# Editing a nanobody against a YopX domain protein

The target was YopX protein domain-containing protein: MRDILFKAKRLSDGAWVEGYLYRLHDSLNPFIMLRNRHGEAYEVDPSTVCEYTGLTNRNRKKIFEGDIIRWTNWKGEQKEAPVCYDPEWNRFCVWLNGAESMGANKHLSTSGIEIISNIHDGEGGQ

The starting nanobody, numbered sequentially along its chain, was: QVQLQESGGGLVQAGGSLRLSCAGSGRTSLGYYMAWFRQAPGKEREFVSSITRDGKGTVYRDSVKGRFTIARDNAANAVYLQMNSLKPEDTAVYYCAALQGRRSRPYWGQGTQVTVSS

Backbone model:
């Protein structure tokens, strides 16, 4: 159902790129091929690879693994948490409670989600 | 499996400082990414700060920028949170968390109580 997409920081300048993840034979690092009509591909930092969750916010921004998101729950409380993956349930979730792993899709209104940063922001930029 | 042990919590006056530590054990380093979360009474756990595996990237929630500093010492297999200019709203149980890689669940410590009195 969802597209299989990733984002990662390209090694040359640390900028985020989004698209199809692949490896070349004997390459140390993976590449991302952009989905645009130009077919551009960039070598990326493997430690920054983030998978698309299949969710978008009201501005049509895709939400990725590792994004730090902000939203207001139905009780009016503002929340922030990184998006993570729960392998026990094979779903994306938010880091709210280690004992209560809740899928990100189950308790979030996508219209109210703001992407404020990613846990990899600042990597490689020293 | 990564085992996480927090320490350094306690009672401190507003404006004071505390340094939290998170020590890990196991066959590998503390995972790819380390983070601190906190949970105040009656509230959900919230993100505070994170640090990349190599220590070069850090993220802070807006309300702690400039007051808190996250650091790691890979030789000691530890992550630290230096908390300065503490305010009563910083009162919470602080949890260390680790992500071992893509598509892995986070590991959590047991938490350490920080109480800031006015």
């Amino acid at each position: 159902m969802r597209d299989i997409l990733f984002k990662a920081k390209r090694l040359s300048d640390g900028a985020w790129v989004e698209g199809y993840l692949y490896r070349l034979h004997d390459s140390l690092n993976p590449f991302i091929m952009l989905r645009n009509r130009h077919g551009e591909a960039y070598e990326v930092d493997p430690s920054t690879v983030c998978e698309y969750t299949g969710l978008t916010n009201r501005n049509r921004k895709k939400i990725f693994e590792g994004d730090i998101i902000r939203w207001t729950n139905w009780k009016g409380e503002q929340k922030e948490a990184p998006v993570c993956y729960d392998p026990e349930w094979n779903r994306f979730c938010v880091w709210l409670n280690g004992a209560e792993s809740m899928g990100a899709n189950k308790h979030l209104s996508t219209s109210g989600i703001e992407i404020i940063s990613n846990i990899h922001d600042g990597e490689g930029g020293q | 499996q990564v085992q996480l042990q927090e320490s350094g919590g306690g009672l401190v006056q507003a404006g004071g400082s505390l340094r939290l530590s998170c020590a890990g054990s196991g066959r590998t380093s503390l995972g790819y990414y380390m983070a601190w979360f906190r949970q105040a009474p009656g509230k959900e756990r919230e993100f505070v700060s994170s640090i990349t595996r190599d220590g070069k990237g850090t993220v802070y929630r807006d309300s702690v920028k400039g007051r808190f500093t996250i650091a790691r010492d890979n030789a000691a297999n530890a992550v630290y949170l230096q908390m300065n200019s503490l305010k009563p709203e910083d009162t919470a149980v602080y949890y260390c968390a680790a992500l071992q890689g893509r598509r892995s669940r986070p590991y959590w410590g047991q938490g350490t109580q920080v109480t800031v009195s006015s």

All structures and effects on binding described here are a model's plausible estimates, and none was measured.

## 1. Positions 103 and 104

The first variant changed R to V at position 103 and S to M at position 104, both in the binder's CDR3 loop. R103 had formed a salt bridge with target E51, a backbone hydrogen bond with target E65, and packing and hydrogen-bond contacts with target Y85, although it lay near the like-charged target R2. S104 had only grazed target Y85 and P87.

The variant was a poorer predicted binder than the start, which remained the running best. It could not be placed reliably on the target. Losing the salt bridge was a plausible cause, but the two edits were not separated.

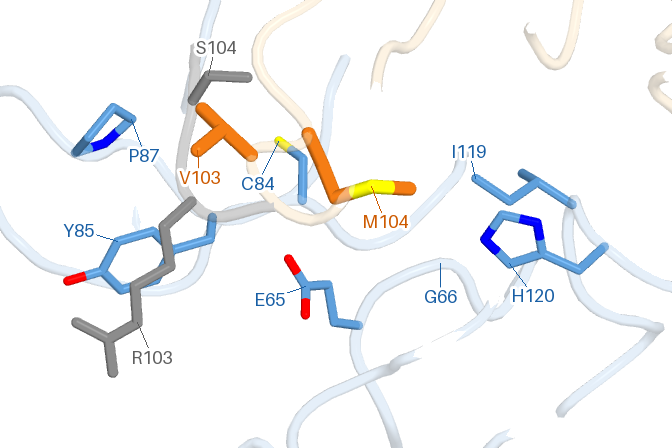
R to V at position 103 and S to M at position 104, with old side chains gray, new ones orange and target residues, including E65, Y85 and P87, blue. Each close-up shows one of several predicted models, with close polar atoms joined by dashes; the text counts only contacts that most of the models share.

## 2. Positions 35 and 102

Here A to Q at position 35, in CDR1, accompanied R to G at position 102, in CDR3. A35 had rested against target W95, while R102 had touched target V49 and paired with target E51.

The calculation disfavored the pair and gave no dependable binding geometry. Glutamine may have crowded the tryptophan, and glycine removed a charge suited to the glutamate.

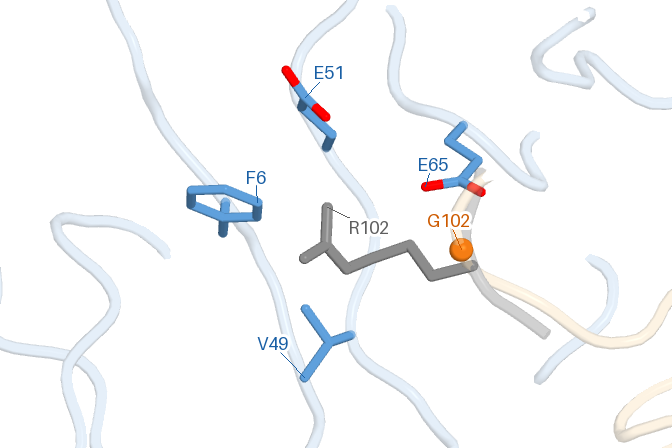
R to G at position 102, near target F6, V49, E51 and E65.

## 3. Position 103

The single edit R to L at position 103 replaced the arginine that engaged target E51, E65 and Y85.

This was a poorer predicted binder than the start, and its placement was uncertain. With no second edit, the loss belonged to this position. Leucine can lie against a tyrosine ring but cannot pair with glutamate, suggesting that hydrophobic contact alone was insufficient.

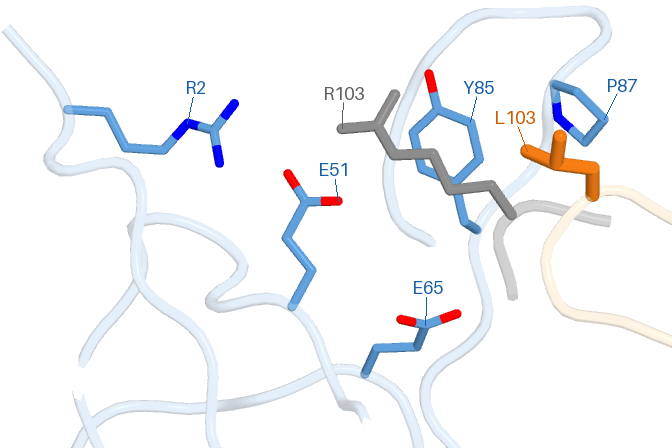
R to L at position 103, near target R2, E51, E65 and Y85.

## 4. Positions 56 and 103

This variant combined K to S at position 56, in CDR2, with R to H at position 103. K56 had brushed target G122 and G124, whereas R103 had held the salt bridge to target E51.

It was disfavored by the calculation, and no trustworthy contacts emerged. Histidine is shorter than arginine and mostly uncharged at neutral pH, so it probably suited the glutamate less well.

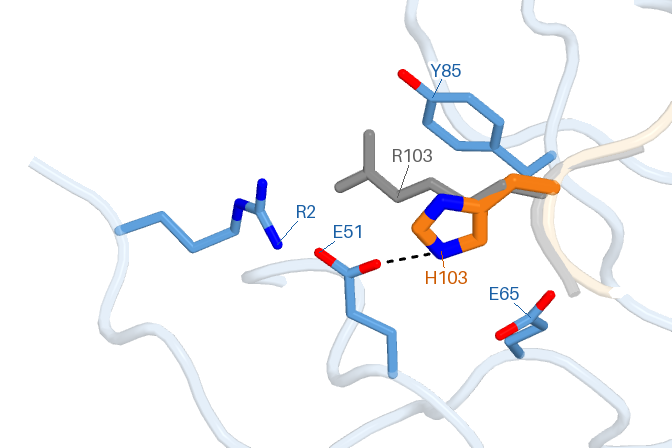
R to H at position 103, beside target R2, E51, E65 and Y85.

## 5. Positions 53 and 103

The edits were R to K at position 53, in CDR2, and R to F at position 103. R53 had scarcely reached target S47, while R103 had sat among target E51, E65 and Y85.

The result was a poorer predicted binder with an unresolved orientation. Phenylalanine offered a ring but no charge, which may have mattered more than the conservative edit at position 53.

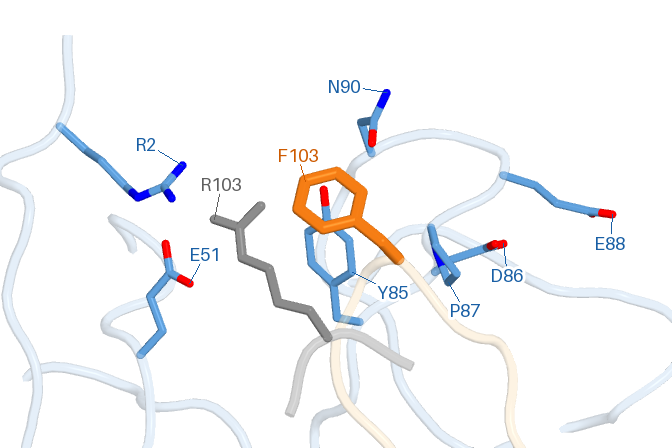
R to F at position 103, overlaid on the earlier design's pose, near target E51, Y85 and P87.

## 6. Positions 102 and 106

In CDR3, R to E at position 102 came with P to W at position 106. R102 had contacted target V49 and E51, and P106 had leaned on target W95.

The calculation disfavored this variant and settled on no clear complex. The reversed charge could have repelled target E51, and tryptophan may have been too large for proline's space.

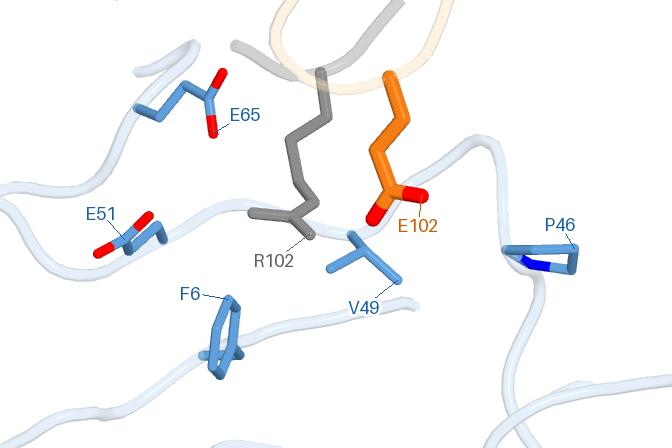
R to E at position 102, near target V49, E51 and E65.

## 7. Positions 33 and 104

Next came Y to D at position 33, in CDR1, and S to D at position 104. Y33 had lain against target I119 and H120, hydrogen bonding to that histidine and to the backbone of target S47. S104 had skimmed target Y85 and P87.

The pair made a poorer predicted binder whose contacts could not be trusted. Aspartate at position 33 probably put a charge where a nonpolar surface fitted better, though either edit could have contributed.

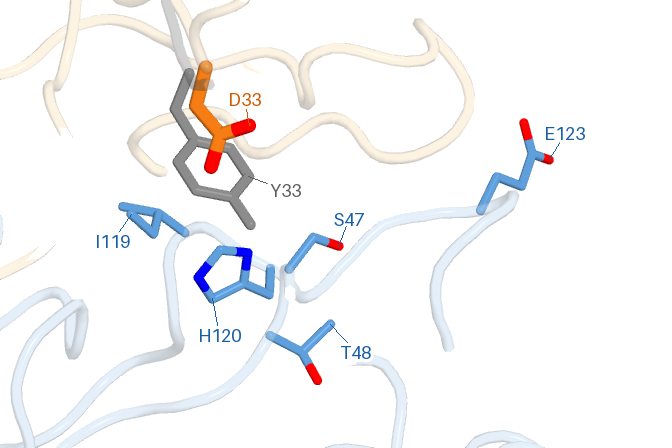
Y to D at position 33, near target S47, I119 and H120.

## 8. Positions 35 and 104

Two small residues grew, with A to W at position 35 and S to W at position 104. A35 had touched target W95, and S104 had sat at the edge of target Y85 and P87.

Disfavored by the calculation, this variant left the start as the running best. No reliable arrangement was found, so crowding by either new ring was only a possible explanation.

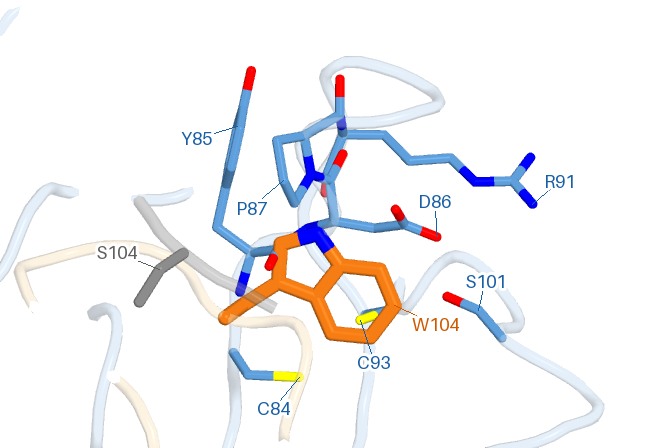
S to W at position 104, overlaid on the earlier design's pose, near target Y85, D86 and P87.

## 9. Positions 33 and 57

This variant carried Y to L at position 33 and G to N at position 57, in CDR2. Y33 had engaged target S47, I119 and H120, while G57 had faint contact with target D121, G122 and E123.

It was a better predicted binder and became the running best. L33 gave up tyrosine's hydrogen bonds but nestled against target W95 and I119. N57 touched target H120 and hydrogen bonded to its backbone. Elsewhere, binder Y32 reached target I119, and binder R103 gained a salt bridge to target E65. Leucine plausibly suited its two hydrophobic neighbours, although neither edit was tested alone.

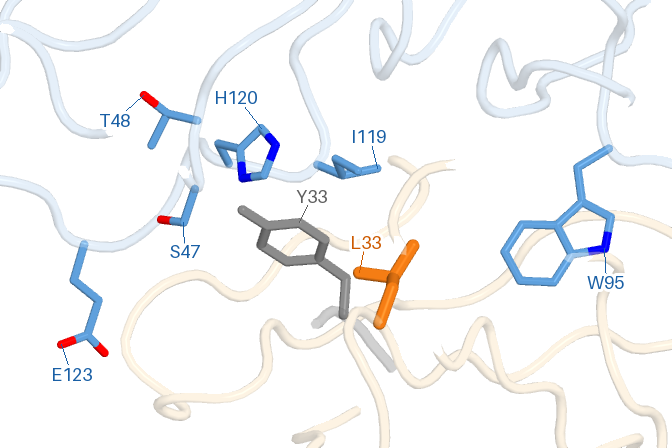
Y to L at position 33, among target S47, W95, I119 and H120.

## 10. Positions 56 and 103

The new running best received K to R at position 56 and R to K at position 103. K56 had grazed target E123 and Q126. R103 had paired with target E51 and E65 and rested on target Y85.

The calculation rated the two designs about equal, and the edits were not kept. R56 only brushed target G124 and G125. K103 retained target E51 and Y85 but lost the bridge to target E65, suggesting that a long, positive side chain supplied most of what this site needed.

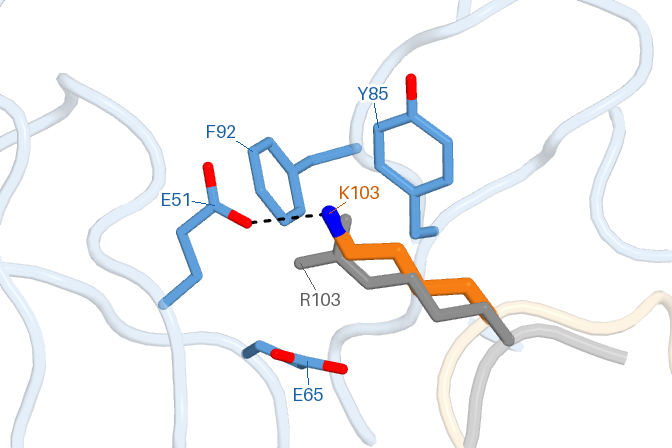
R to K at position 103, near target E51, E65, Y85 and F92.

## 11. Positions 57 and 103

Now R to K at position 103 was paired with N to G at position 57, restoring the original glycine. N57 had hydrogen bonded to the backbone of target H120, and R103 had contacted target E51, E65 and Y85.

The calculation favored this variant, making it the running best, with L33 and K103 as its differences from the start. K103 again held target E51 and Y85. G57 made little contact, but binder T58 gained a backbone-to-backbone hydrogen bond with target D121, and binder R105 met target P87. Glycine may have let CDR2 settle closer to the target. The asparagine was evidently dispensable in this setting.

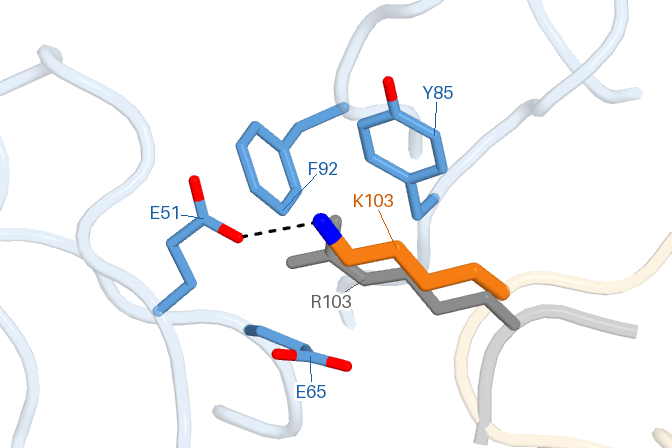
R to K at position 103, with target E51, E65, Y85 and F92.

## 12. Positions 33 and 52

The edits were L to F at position 33 and T to I at position 52, in CDR2. L33 had spanned target W95 and I119, and T52 had lightly touched target I119 and H120.

This poorer predicted binder was set aside. F33 contacted target P82 and I119 but not target W95, and I52 remained peripheral. Binder Y32 lost target I119 and binder A35 lost target W95. Binder R45 gained target L96, while binder E44 approached the like-charged target E100. The rigid ring may have shifted the surrounding packing.

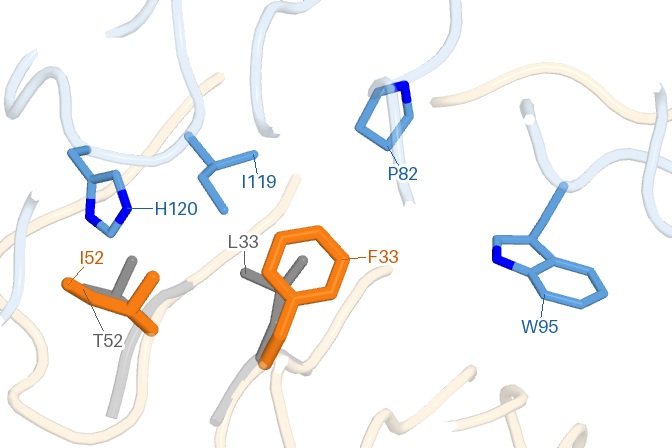
L to F at position 33 and T to I at position 52, near target P82, W95, I119 and H120.

## 13. Positions 56 and 103

This variant joined K to A at position 56 with K to H at position 103. K56 had skimmed target D121 and G122, while K103 had paired with target E51 and lain on target Y85.

The calculation disfavored it, so the running best stood. A56 kept the same marginal contacts. H103 stayed on target Y85 and hydrogen bonded to target E65, but the salt bridge disappeared, again pointing to a need for positive charge.

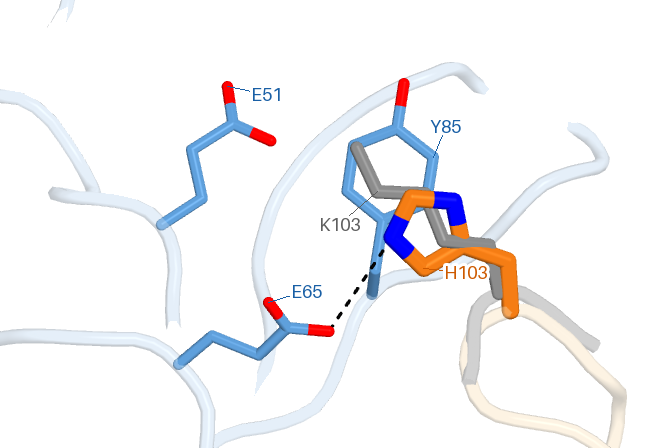
K to H at position 103, beside target E51, E65 and Y85.

## 14. Position 34

The only edit was M to A at position 34, a CDR1 residue with no consistent target contact.

The variant was a better predicted binder and was carried forward. A34 made no lasting contact either, although binder T58 now touched target G124. This position usually faces a nanobody's core, so the effect may have been indirect. The contacts did not clearly explain it.

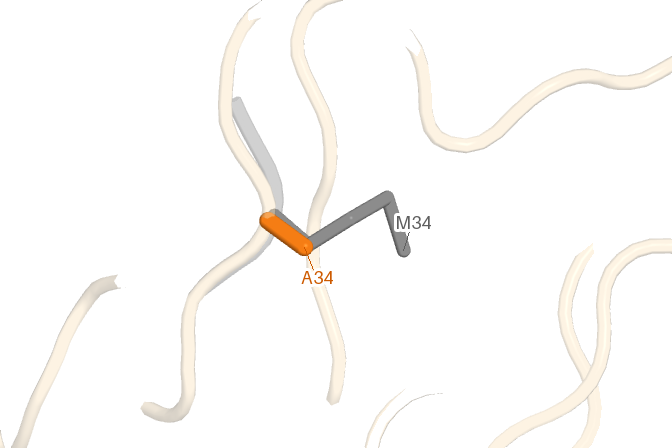
M to A at position 34, with no target residue close enough to draw.

## 15. Positions 54 and 105

Here D to S at position 54, in CDR2, accompanied R to H at position 105, in CDR3. D54 had just reached target S47, and R105 had lain against target E88 in a salt bridge.

Favored by the calculation, the variant became the running best. Binder S54 and T52 both hydrogen bonded to target E123, while H105 rested on target P87 and E88 without the salt bridge. Binder K56 and T58 lost their contacts with target G124. Removing aspartate's negative charge may have let target E123 approach, but the credit could not be divided between the edits.

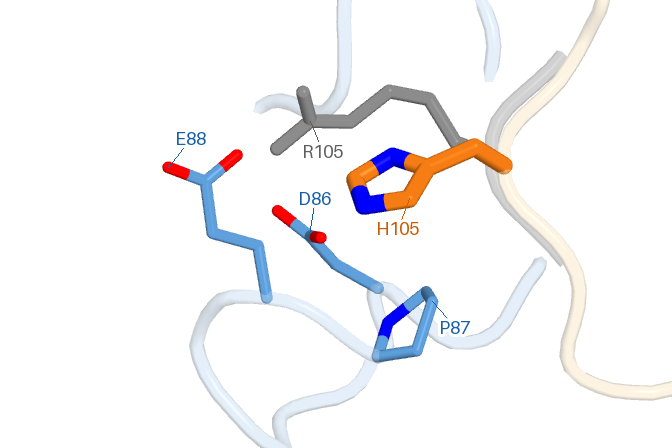
R to H at position 105, beside target D86, P87 and E88.

## 16. Position 52

The edit T to H at position 52 replaced a threonine that touched target H120 and hydrogen bonded to target E123.

The variant was a far poorer predicted binder, with no credible placement, and was dropped. Histidine's ring probably could not fit where the small hydroxyl-bearing side chain had made its bond.

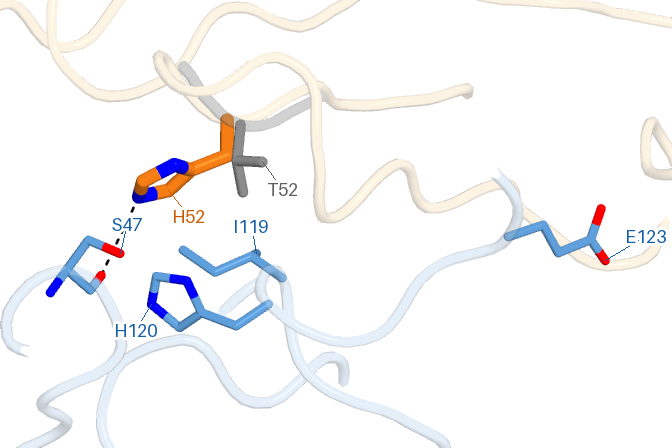
T to H at position 52, near target S47, I119, H120 and E123.

## 17. Positions 57 and 106

This variant combined G to F at position 57 with P to L at position 106. G57 had brushed target I119, H120, D121 and E123, and P106 had rested on target W95.

The calculation strongly disfavored it. L106 kept target W95, and F57 reached target K9, T48 and H120. Binder F37 gained target P82, and binder K56 and R61 formed salt bridges with target D45 and E80, respectively. However, binder Y32 and T52 lost their hold on target H120. Phenylalanine may have displaced them at a cost the new contacts did not repay, though losing the proline could also have mattered.

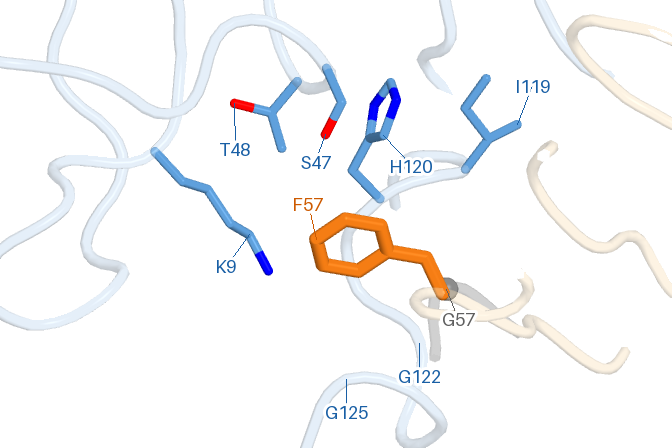
G to F at position 57, near target K9, T48 and H120.

## What the predictions favored

The overall best was variant 15, a far better predicted binder than the start, with a confidently modelled interface. It carried Y to L at position 33, M to A at position 34, D to S at position 54, R to K at position 103 and R to H at position 105.

Its sequence was: QVQLQESGGGLVQAGGSLRLSCAGSGRTSLGYLAAWFRQAPGKEREFVSSITRSGKGTVYRDSVKGRFTIARDNAANAVYLQMNSLKPEDTAVYYCAALQGRKSHPYWGQGTQVTVSS

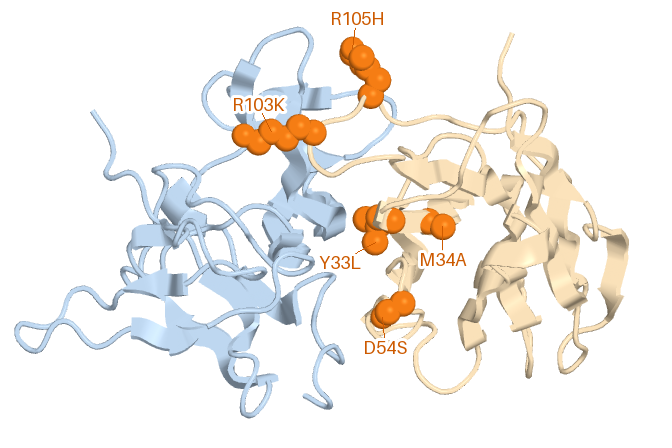
The whole final complex, with the target pale blue, the binder pale orange and side chains differing from the start as orange spheres.

The predictions favored a hydrophobic cradle for target W95, built from binder L33, A35, F37, A97, L99, P106 and W108. Binder F47 and V59 extended this surface over target I68, P82 and I119. Long, positive side chains at binder positions 102 and 103 suited the acidic patch at target E51 and E65, with arginine or lysine accepted at 103. Binder E44 and D62 added salt bridges to target K79 and R70, though neither was edited.

Near target H120 and E123, the favored binder had tyrosine at 32, small hydroxyl-bearing residues at 52 and 54, and glycine at 57. Alanine was preferred to methionine at 34, and histidine was accommodated at 105.

The predictions argued most directly against losing the positive charge at 103 and placing histidine at 52. Paired edits also cautioned against removing or reversing the charge at 102, using aspartate or phenylalanine at 33, and adding large side chains at 35, 57 or 106.